# Side-chain swaps in a minibinder against a Pyruvatibacter phasin

The target was a phasin domain-containing protein from Pyruvatibacter.

Target sequence: MAAAKKTTTKKTTTRRRPSAKKAAPKSPIRTAAHTVIDTVEANVVDGFKAVRATVDAKDLQAALDIQRKYAETALKRTRQGAEKVSGIASKAVKEASEPLVKRVQDVRTRVETNVNEALGRAA

Starting binder sequence: DDEEDDRIFERAWPRVERFFRREYQRAADAAGGDDGEEAARRFFRRLLPLLLILNPVIHIAWVIFGFRSIRRRLRRRLRQ

Predicted starting complex, target first:
Amino acid sequence: MAAAKKTTTKKTTTRRRPSAKKAAPKSPIRTAAHTVIDTVEANVVDGFKAVRATVDAKDLQAALDIQRKYAETALKRTRQGAEKVSGIASKAVKEASEPLVKRVQDVRTRVETNVNEALGRAA
Amino acid sequence: DDEEDDRIFERAWPRVERFFRREYQRAADAAGGDDGEEAARRFFRRLLPLLLILNPVIHIAWVIFGFRSIRRRLRRRLRQ
């Protein structure tokens, strides 16, 4: 006597917004610090490799070549780290200062307008 | 302006090379008349500590350069 009927096709559309939370942006100082630490760590590791290779060097020229290569690699790595850190820092400063810069520009514009009007009426 | 540190490195490295070549010659003179292997061993014993010190000196110079480079690049990006 039981009659089961009615097939209901349920829409599978789920419109839950993805979480807008992204982990990294909360700490640009932390990201910059990790960049510095990674750069220093890599240069220290390469430094120990260079020391070991220098101990095994056959002559003075080989030893100097090893040291020069370490210095050049370390310089390039440091430059890349400095560029990345300066980019992170400048973006953070720019974002923090944009509201203040707009306020200063508005004040300058009003001052310039008032001065020009005063000079024009004095003429 | 950014190339200034590259020029400093390129100017400094020949000075480092000349210093170690002078120390190599001093070690060879002090070992003059020695057997070939013994002279080479005395050469590395005298220069090895200096070469080992060179790595930390390079690292320290690199750290100083890195901080100065960060300051300089940041100042340029902020357009002062």

All structures and binding effects described here were predicted by computation, and none was measured experimentally.

## The far end of helix 2

The first design carried G66F in the binder's second helix, and predicted affinity rose. Gly66 had only grazed the target's Thr78 and Ala82. The phenyl ring rested against both and also reached target Val36, Thr39 and Gly81, probably filling a largely nonpolar space that glycine left empty. This design became the current lead.

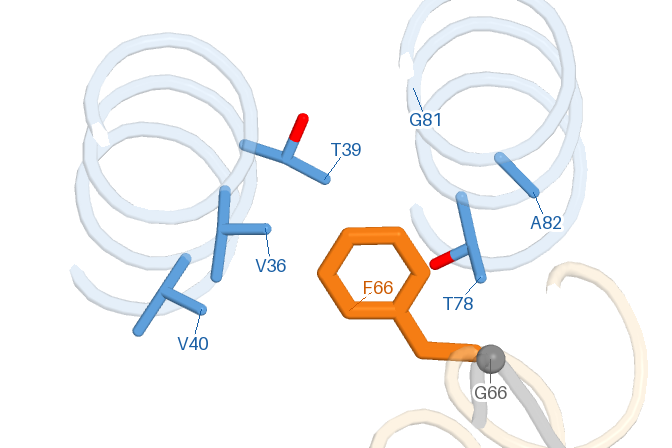
G66F, with the old residue in gray, the new side chain in orange, and target Val36, Thr39, Val40, Thr78, Gly81 and Ala82 in blue. In every panel, a dashed line is a polar contact in that particular model; the discussion ignores those that don't recur across predictions.

Two turns along, L74K ranked far lower than the current lead and was dropped. Leucine had lain against target Ala89 and Ser90, whereas lysine only brushed Ser86. These small, uncharged residues likely suited a compact hydrophobic partner better than a flexible, charged one.

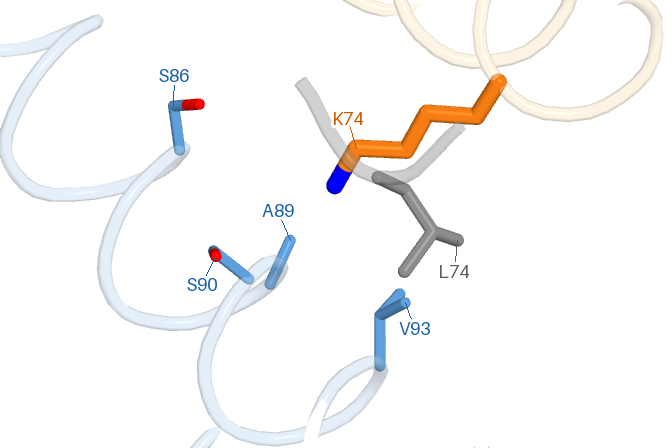
L74K near target Ser86, Ala89, Ser90 and Val93, with the old binder laid onto the new pose.

Predicted affinity fell with F66N, so Phe66 stayed. Asparagine retained target Thr78 but lost the ring's other partners, suggesting that it was too short to span the site.

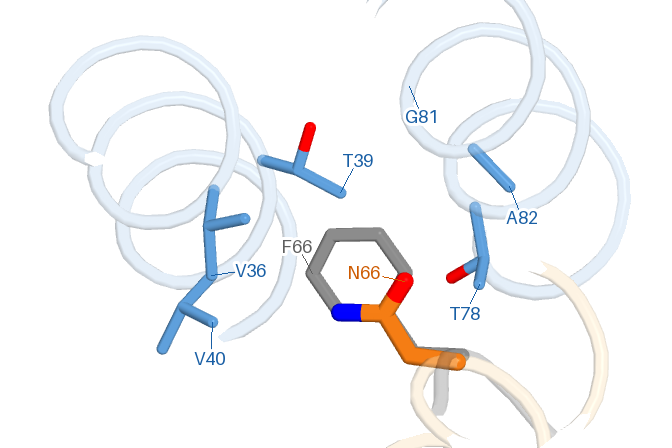
F66N among target Val36, Thr39, Thr78, Gly81 and Ala82.

## Polar and charged positions on both helices

A design pairing E23Q in helix 1 with H59Q in helix 2 ranked about level with the current lead, and neither swap was kept. Binder position 23 had no lasting target contact in either form. His59 had skimmed target Val44 and Tyr70, while Gln59 hydrogen-bonded to the Val44 backbone and to Tyr70. New hydrogen bonds need not bring a net gain, since polar groups give up bonds to water to form them.

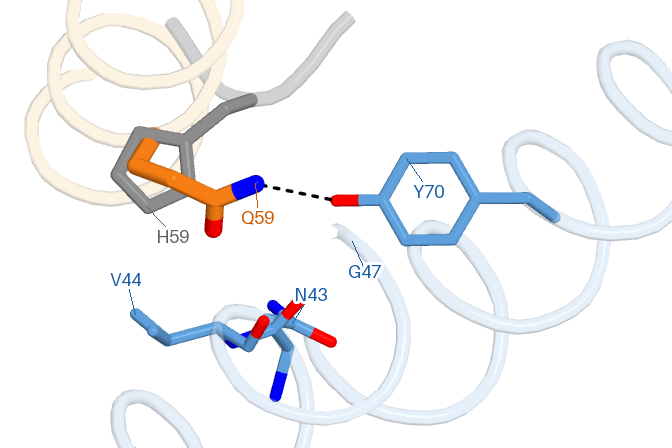
H59Q beside target Asn43, Val44, Gly47 and Tyr70.

R73F, in helix 2, was expected to reduce affinity sharply and was discarded. Arg73 had formed a salt bridge with target Glu83, despite lying near the positive charge of target Arg79. Phenylalanine touched Arg79, Ala82 and Glu83 but could not pair with a charge. The salt bridge apparently mattered more than relief from the repulsion.

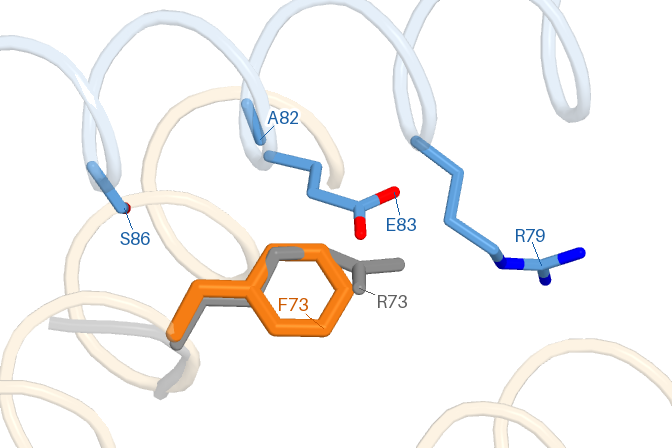
R73F facing target Arg79, Ala82, Glu83 and Ser86.

Near the start of helix 1, D5E left predicted affinity essentially unchanged and was not adopted. Asp5 had scarcely reached target Arg79, and the longer glutamate made a salt bridge to it. Perhaps this added little because the binder's Asp6 already paired with that arginine.

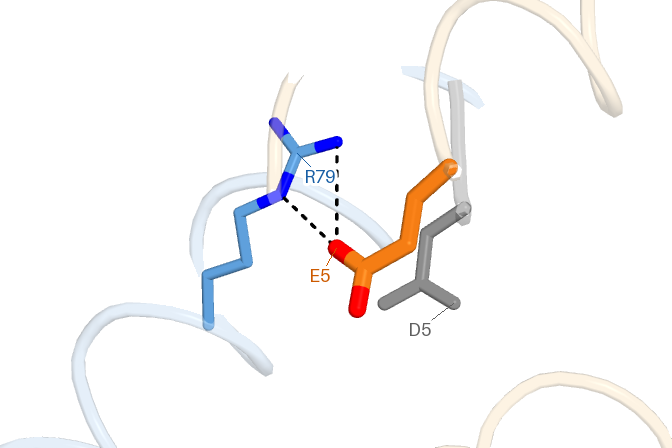
D5E next to target Arg79.

The R73H design scored below the current lead, so Arg73 remained. Histidine made only glancing contact with target Glu83 and Ser86, and Glu83 lost its salt bridges to both binder position 73 and binder Arg77. As with phenylalanine, the result pointed to a need for a long, positively charged side chain here.

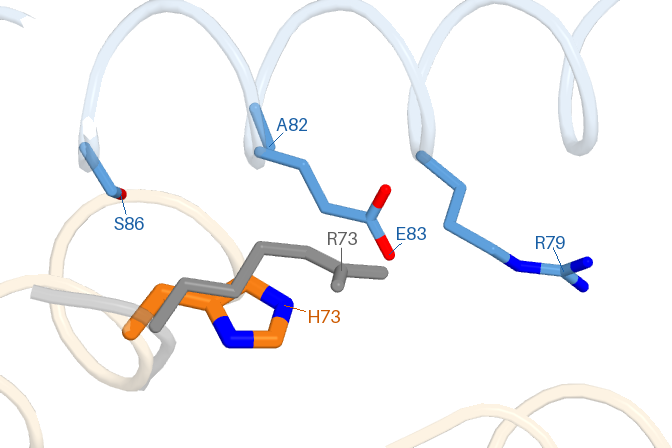
R73H near target Arg79, Ala82, Glu83 and Ser86.

## The middle of helix 2 and its flanks

With W62Q, predicted affinity held about steady, and the current lead was retained. Trp62 had contacted target Val40, Asn43 and Ala74 and hydrogen-bonded to Tyr70, while glutamine kept only Ala74. The contacts did not explain why so much packing could be given up.

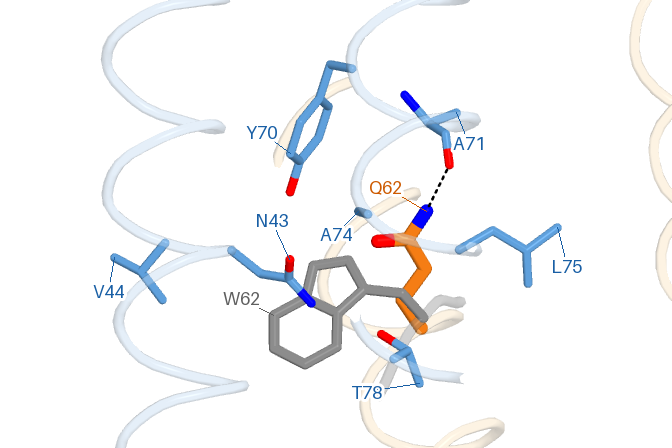
W62Q among target Asn43, Val44, Tyr70, Ala71, Ala74, Leu75 and Thr78.

One turn earlier, I58L ranked alongside the current lead without replacing it. Leucine sat against target Tyr70 and Ala71 just as isoleucine had, so the position of the side chain's branch seemed unimportant.

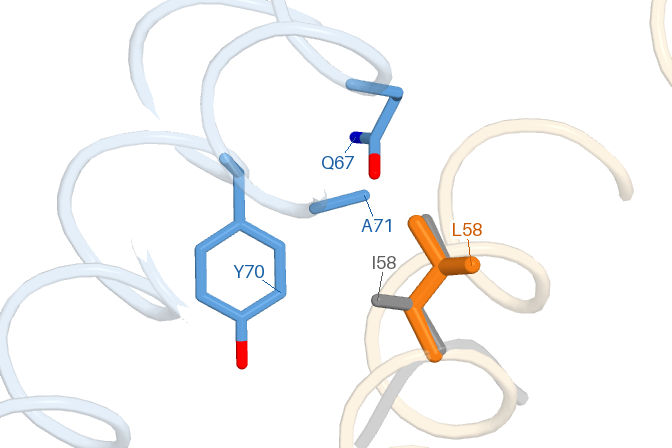
I58L beside target Gln67, Tyr70 and Ala71.

The next design combined L54I and R77Y, both in helix 2. Predicted affinity fell steeply, and both were dropped. Ile54 lost leucine's contact with target Gln67. Tyr77 kept only target Ser90, giving up arginine's salt bridge to Glu83, hydrogen bond to Ser86 and contact with Gly87. Losing that polar network was a plausible cause, but neither swap was tested alone.

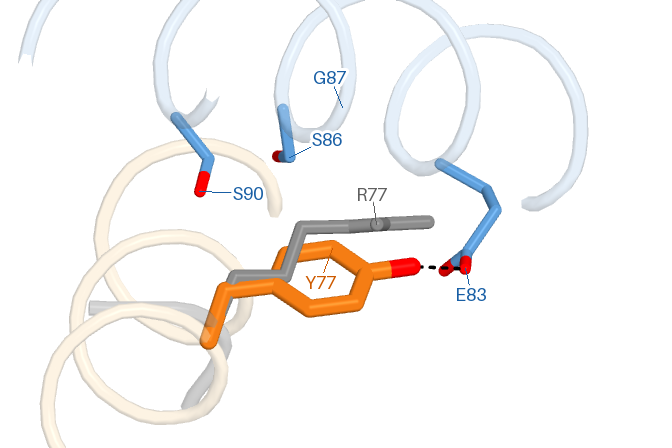
R77Y near target Glu83, Ser86, Gly87 and Ser90.

## Along the target from Leu60 to Ala71

F20E, in helix 1, ranked lower than the current lead and was set aside. Glutamate still touched target Leu64 and added a hydrogen bond to Gln67, but the binder's Leu48, Leu51 and Leu54 each lost a contact. Placing a charge against a leucine probably cost more than the hydrogen bond returned.

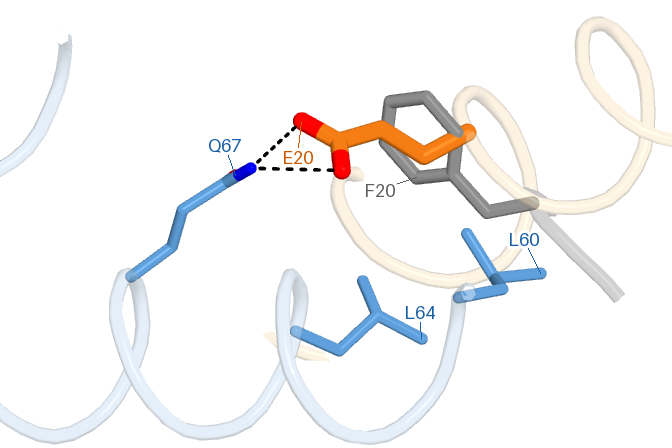
F20E facing target Leu60, Leu64 and Gln67.

In helix 2, L51E made no appreciable difference to predicted affinity and was not carried forward. Leu51 had nestled against target Leu60 and Ala63, whereas glutamate lay against target Val51. The contacts shifted without showing why a charge was tolerated here.

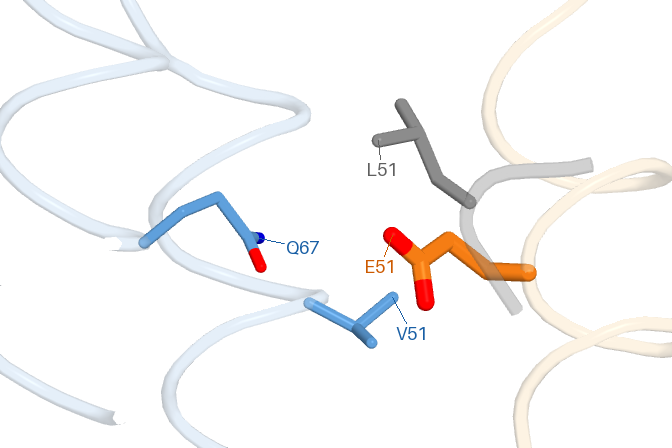
L51E near target Val51 and Gln67, with the old binder laid onto the new pose.

The I58M design scored about the same as the current lead, which kept Ile58. Methionine met the same target residues, Tyr70 and Ala71. Together with I58L, this suggested that the site accepted various nonpolar side chains of similar size.

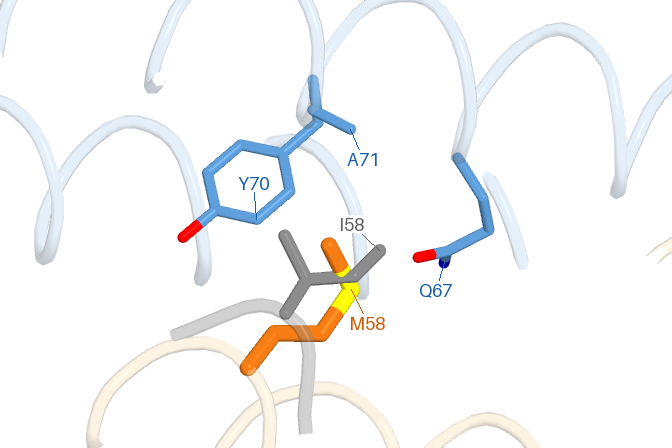
I58M beside target Gln67, Tyr70 and Ala71.

## The nonpolar face of helix 2

Predicted affinity was lower when R41E and L74R were made together, and neither was retained. Binder position 41 had no stable contact before or after. Arg74 lost leucine's hold on target Ala89 and Ser90 and found no other partner. This echoed L74K, although the effect could not be separated from that of R41E.

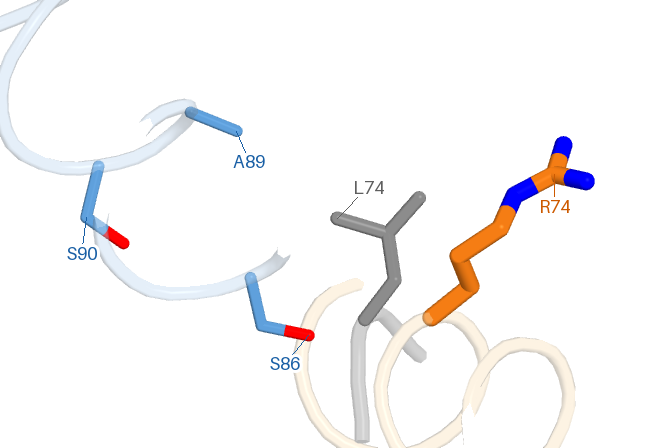
L74R near target Ser86, Ala89 and Ser90.

F66V ranked far below the current lead and was rejected. The variant could not be placed reliably on the target, so its contacts were unknown. Since valine is nonpolar but short, hydrophobicity alone seemed unable to replace a ring that reached from target Val36 to Ala82.

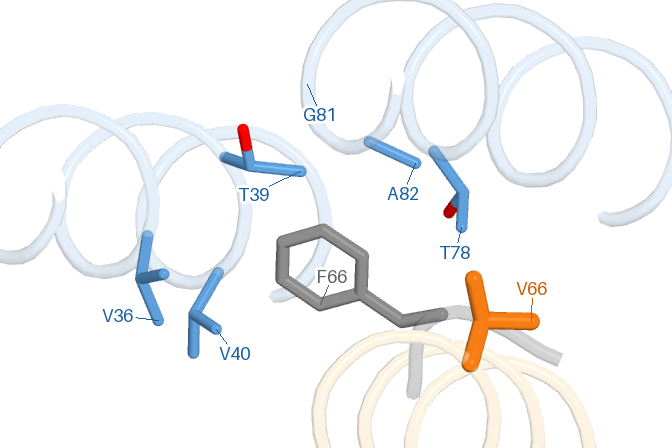
F66V laid onto the earlier design's pose, with target Val36, Thr39, Thr78, Gly81 and Ala82.

Trimming the binder's Leu51 with L51A was expected to reduce affinity greatly, so leucine stayed. Alanine lost target Leu60 and Ala63 and hardly reached Val51. Binder Leu48, Leu54 and Asn55 lost contacts too, but the same losses had accompanied the neutral L51E. The difference may have been size, since glutamate could still lean on the target.

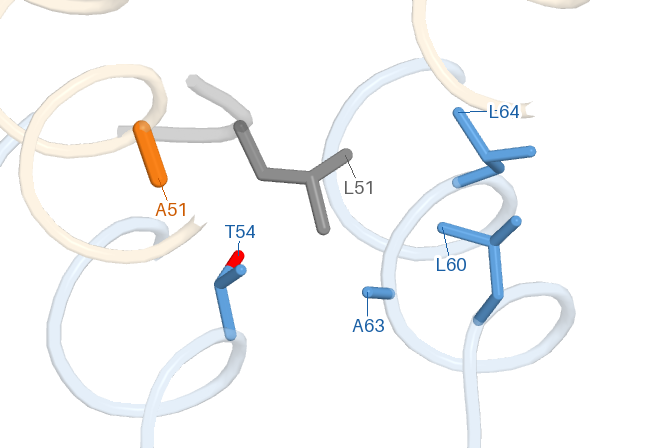
L51A among target Thr54, Leu60, Ala63 and Leu64.

## Helix 2 at the edge of the interface

A design with G36D and S69Q scored above the current lead and took its place, adding both swaps to Phe66. Binder position 36 made no persistent contact either way, and Gln69 grazed target Ala82 much as serine had. New contacts appeared elsewhere: binder Leu51 with target Leu64, binder Asn55 with target Tyr70, and binder Phe65 with target Arg79. An indirect effect on the helix's shape or seating was possible, but neither swap could be credited individually.

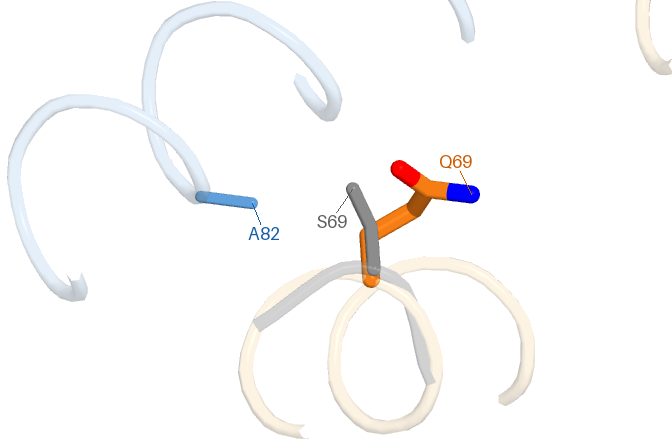
S69Q next to target Ala82.

When P56V was added to that design, predicted affinity rose, and the swap was kept. Neither proline nor valine engaged the target steadily. Nearby, binder Leu51 traded target Leu64 for Thr54, and binder Leu52 lost target Thr54 and Val55. The binder's Asn55 and Trp62 gained contacts with target Gln67 and Val44, respectively. Proline cannot donate a backbone hydrogen bond and often bends a helix, so replacing it may have let helix 2 settle more evenly against the target.

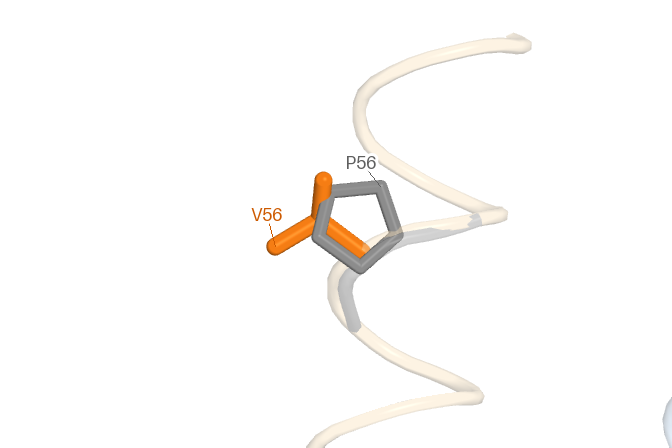
P56V, with no target residue close enough to be drawn.

## The whole interface

The best design carried G36D, P56V, G66F and S69Q. It ranked far higher than the starting binder, and its interface was predicted with confidence.

Final binder sequence: DDEEDDRIFERAWPRVERFFRREYQRAADAAGGDDDEEAARRFFRRLLPLLLILNVVIHIAWVIFFFRQIRRRLRRRLRQ

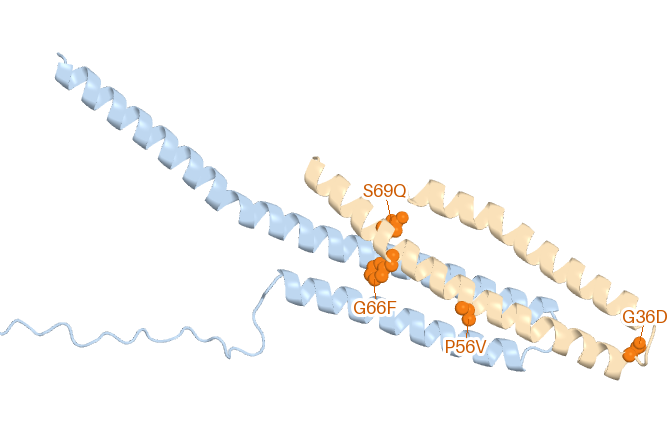
The final complex, with the target in pale blue, the binder in pale orange, and side chains that differ from the start as orange spheres.

The predictions favored a large aromatic ring at binder position 66, bridging the target's Val36 and Thr39 to its Thr78, Gly81 and Ala82. They also favored leucine at 74 against target Ala89 and Ser90, phenylalanine over glutamate at 20 beside target Leu64, and more bulk than alanine at 51. Target Glu83 was best served by arginine at 73 and probably at 77, though the latter was changed only in a paired swap. Away from direct packing, valine was preferred to proline at 56, and Asp36 and Gln69 were favored as a pair.

Binder positions 5, 58, 59 and 62 tolerated the swaps tried, and an extra hydrogen bond or salt bridge did not guarantee higher predicted affinity. The changes the predictions argued against were shrinking position 66, cutting 51 back to alanine, placing a negative charge at 20 or a positive one at 74, and removing the arginines paired with the target's Glu83.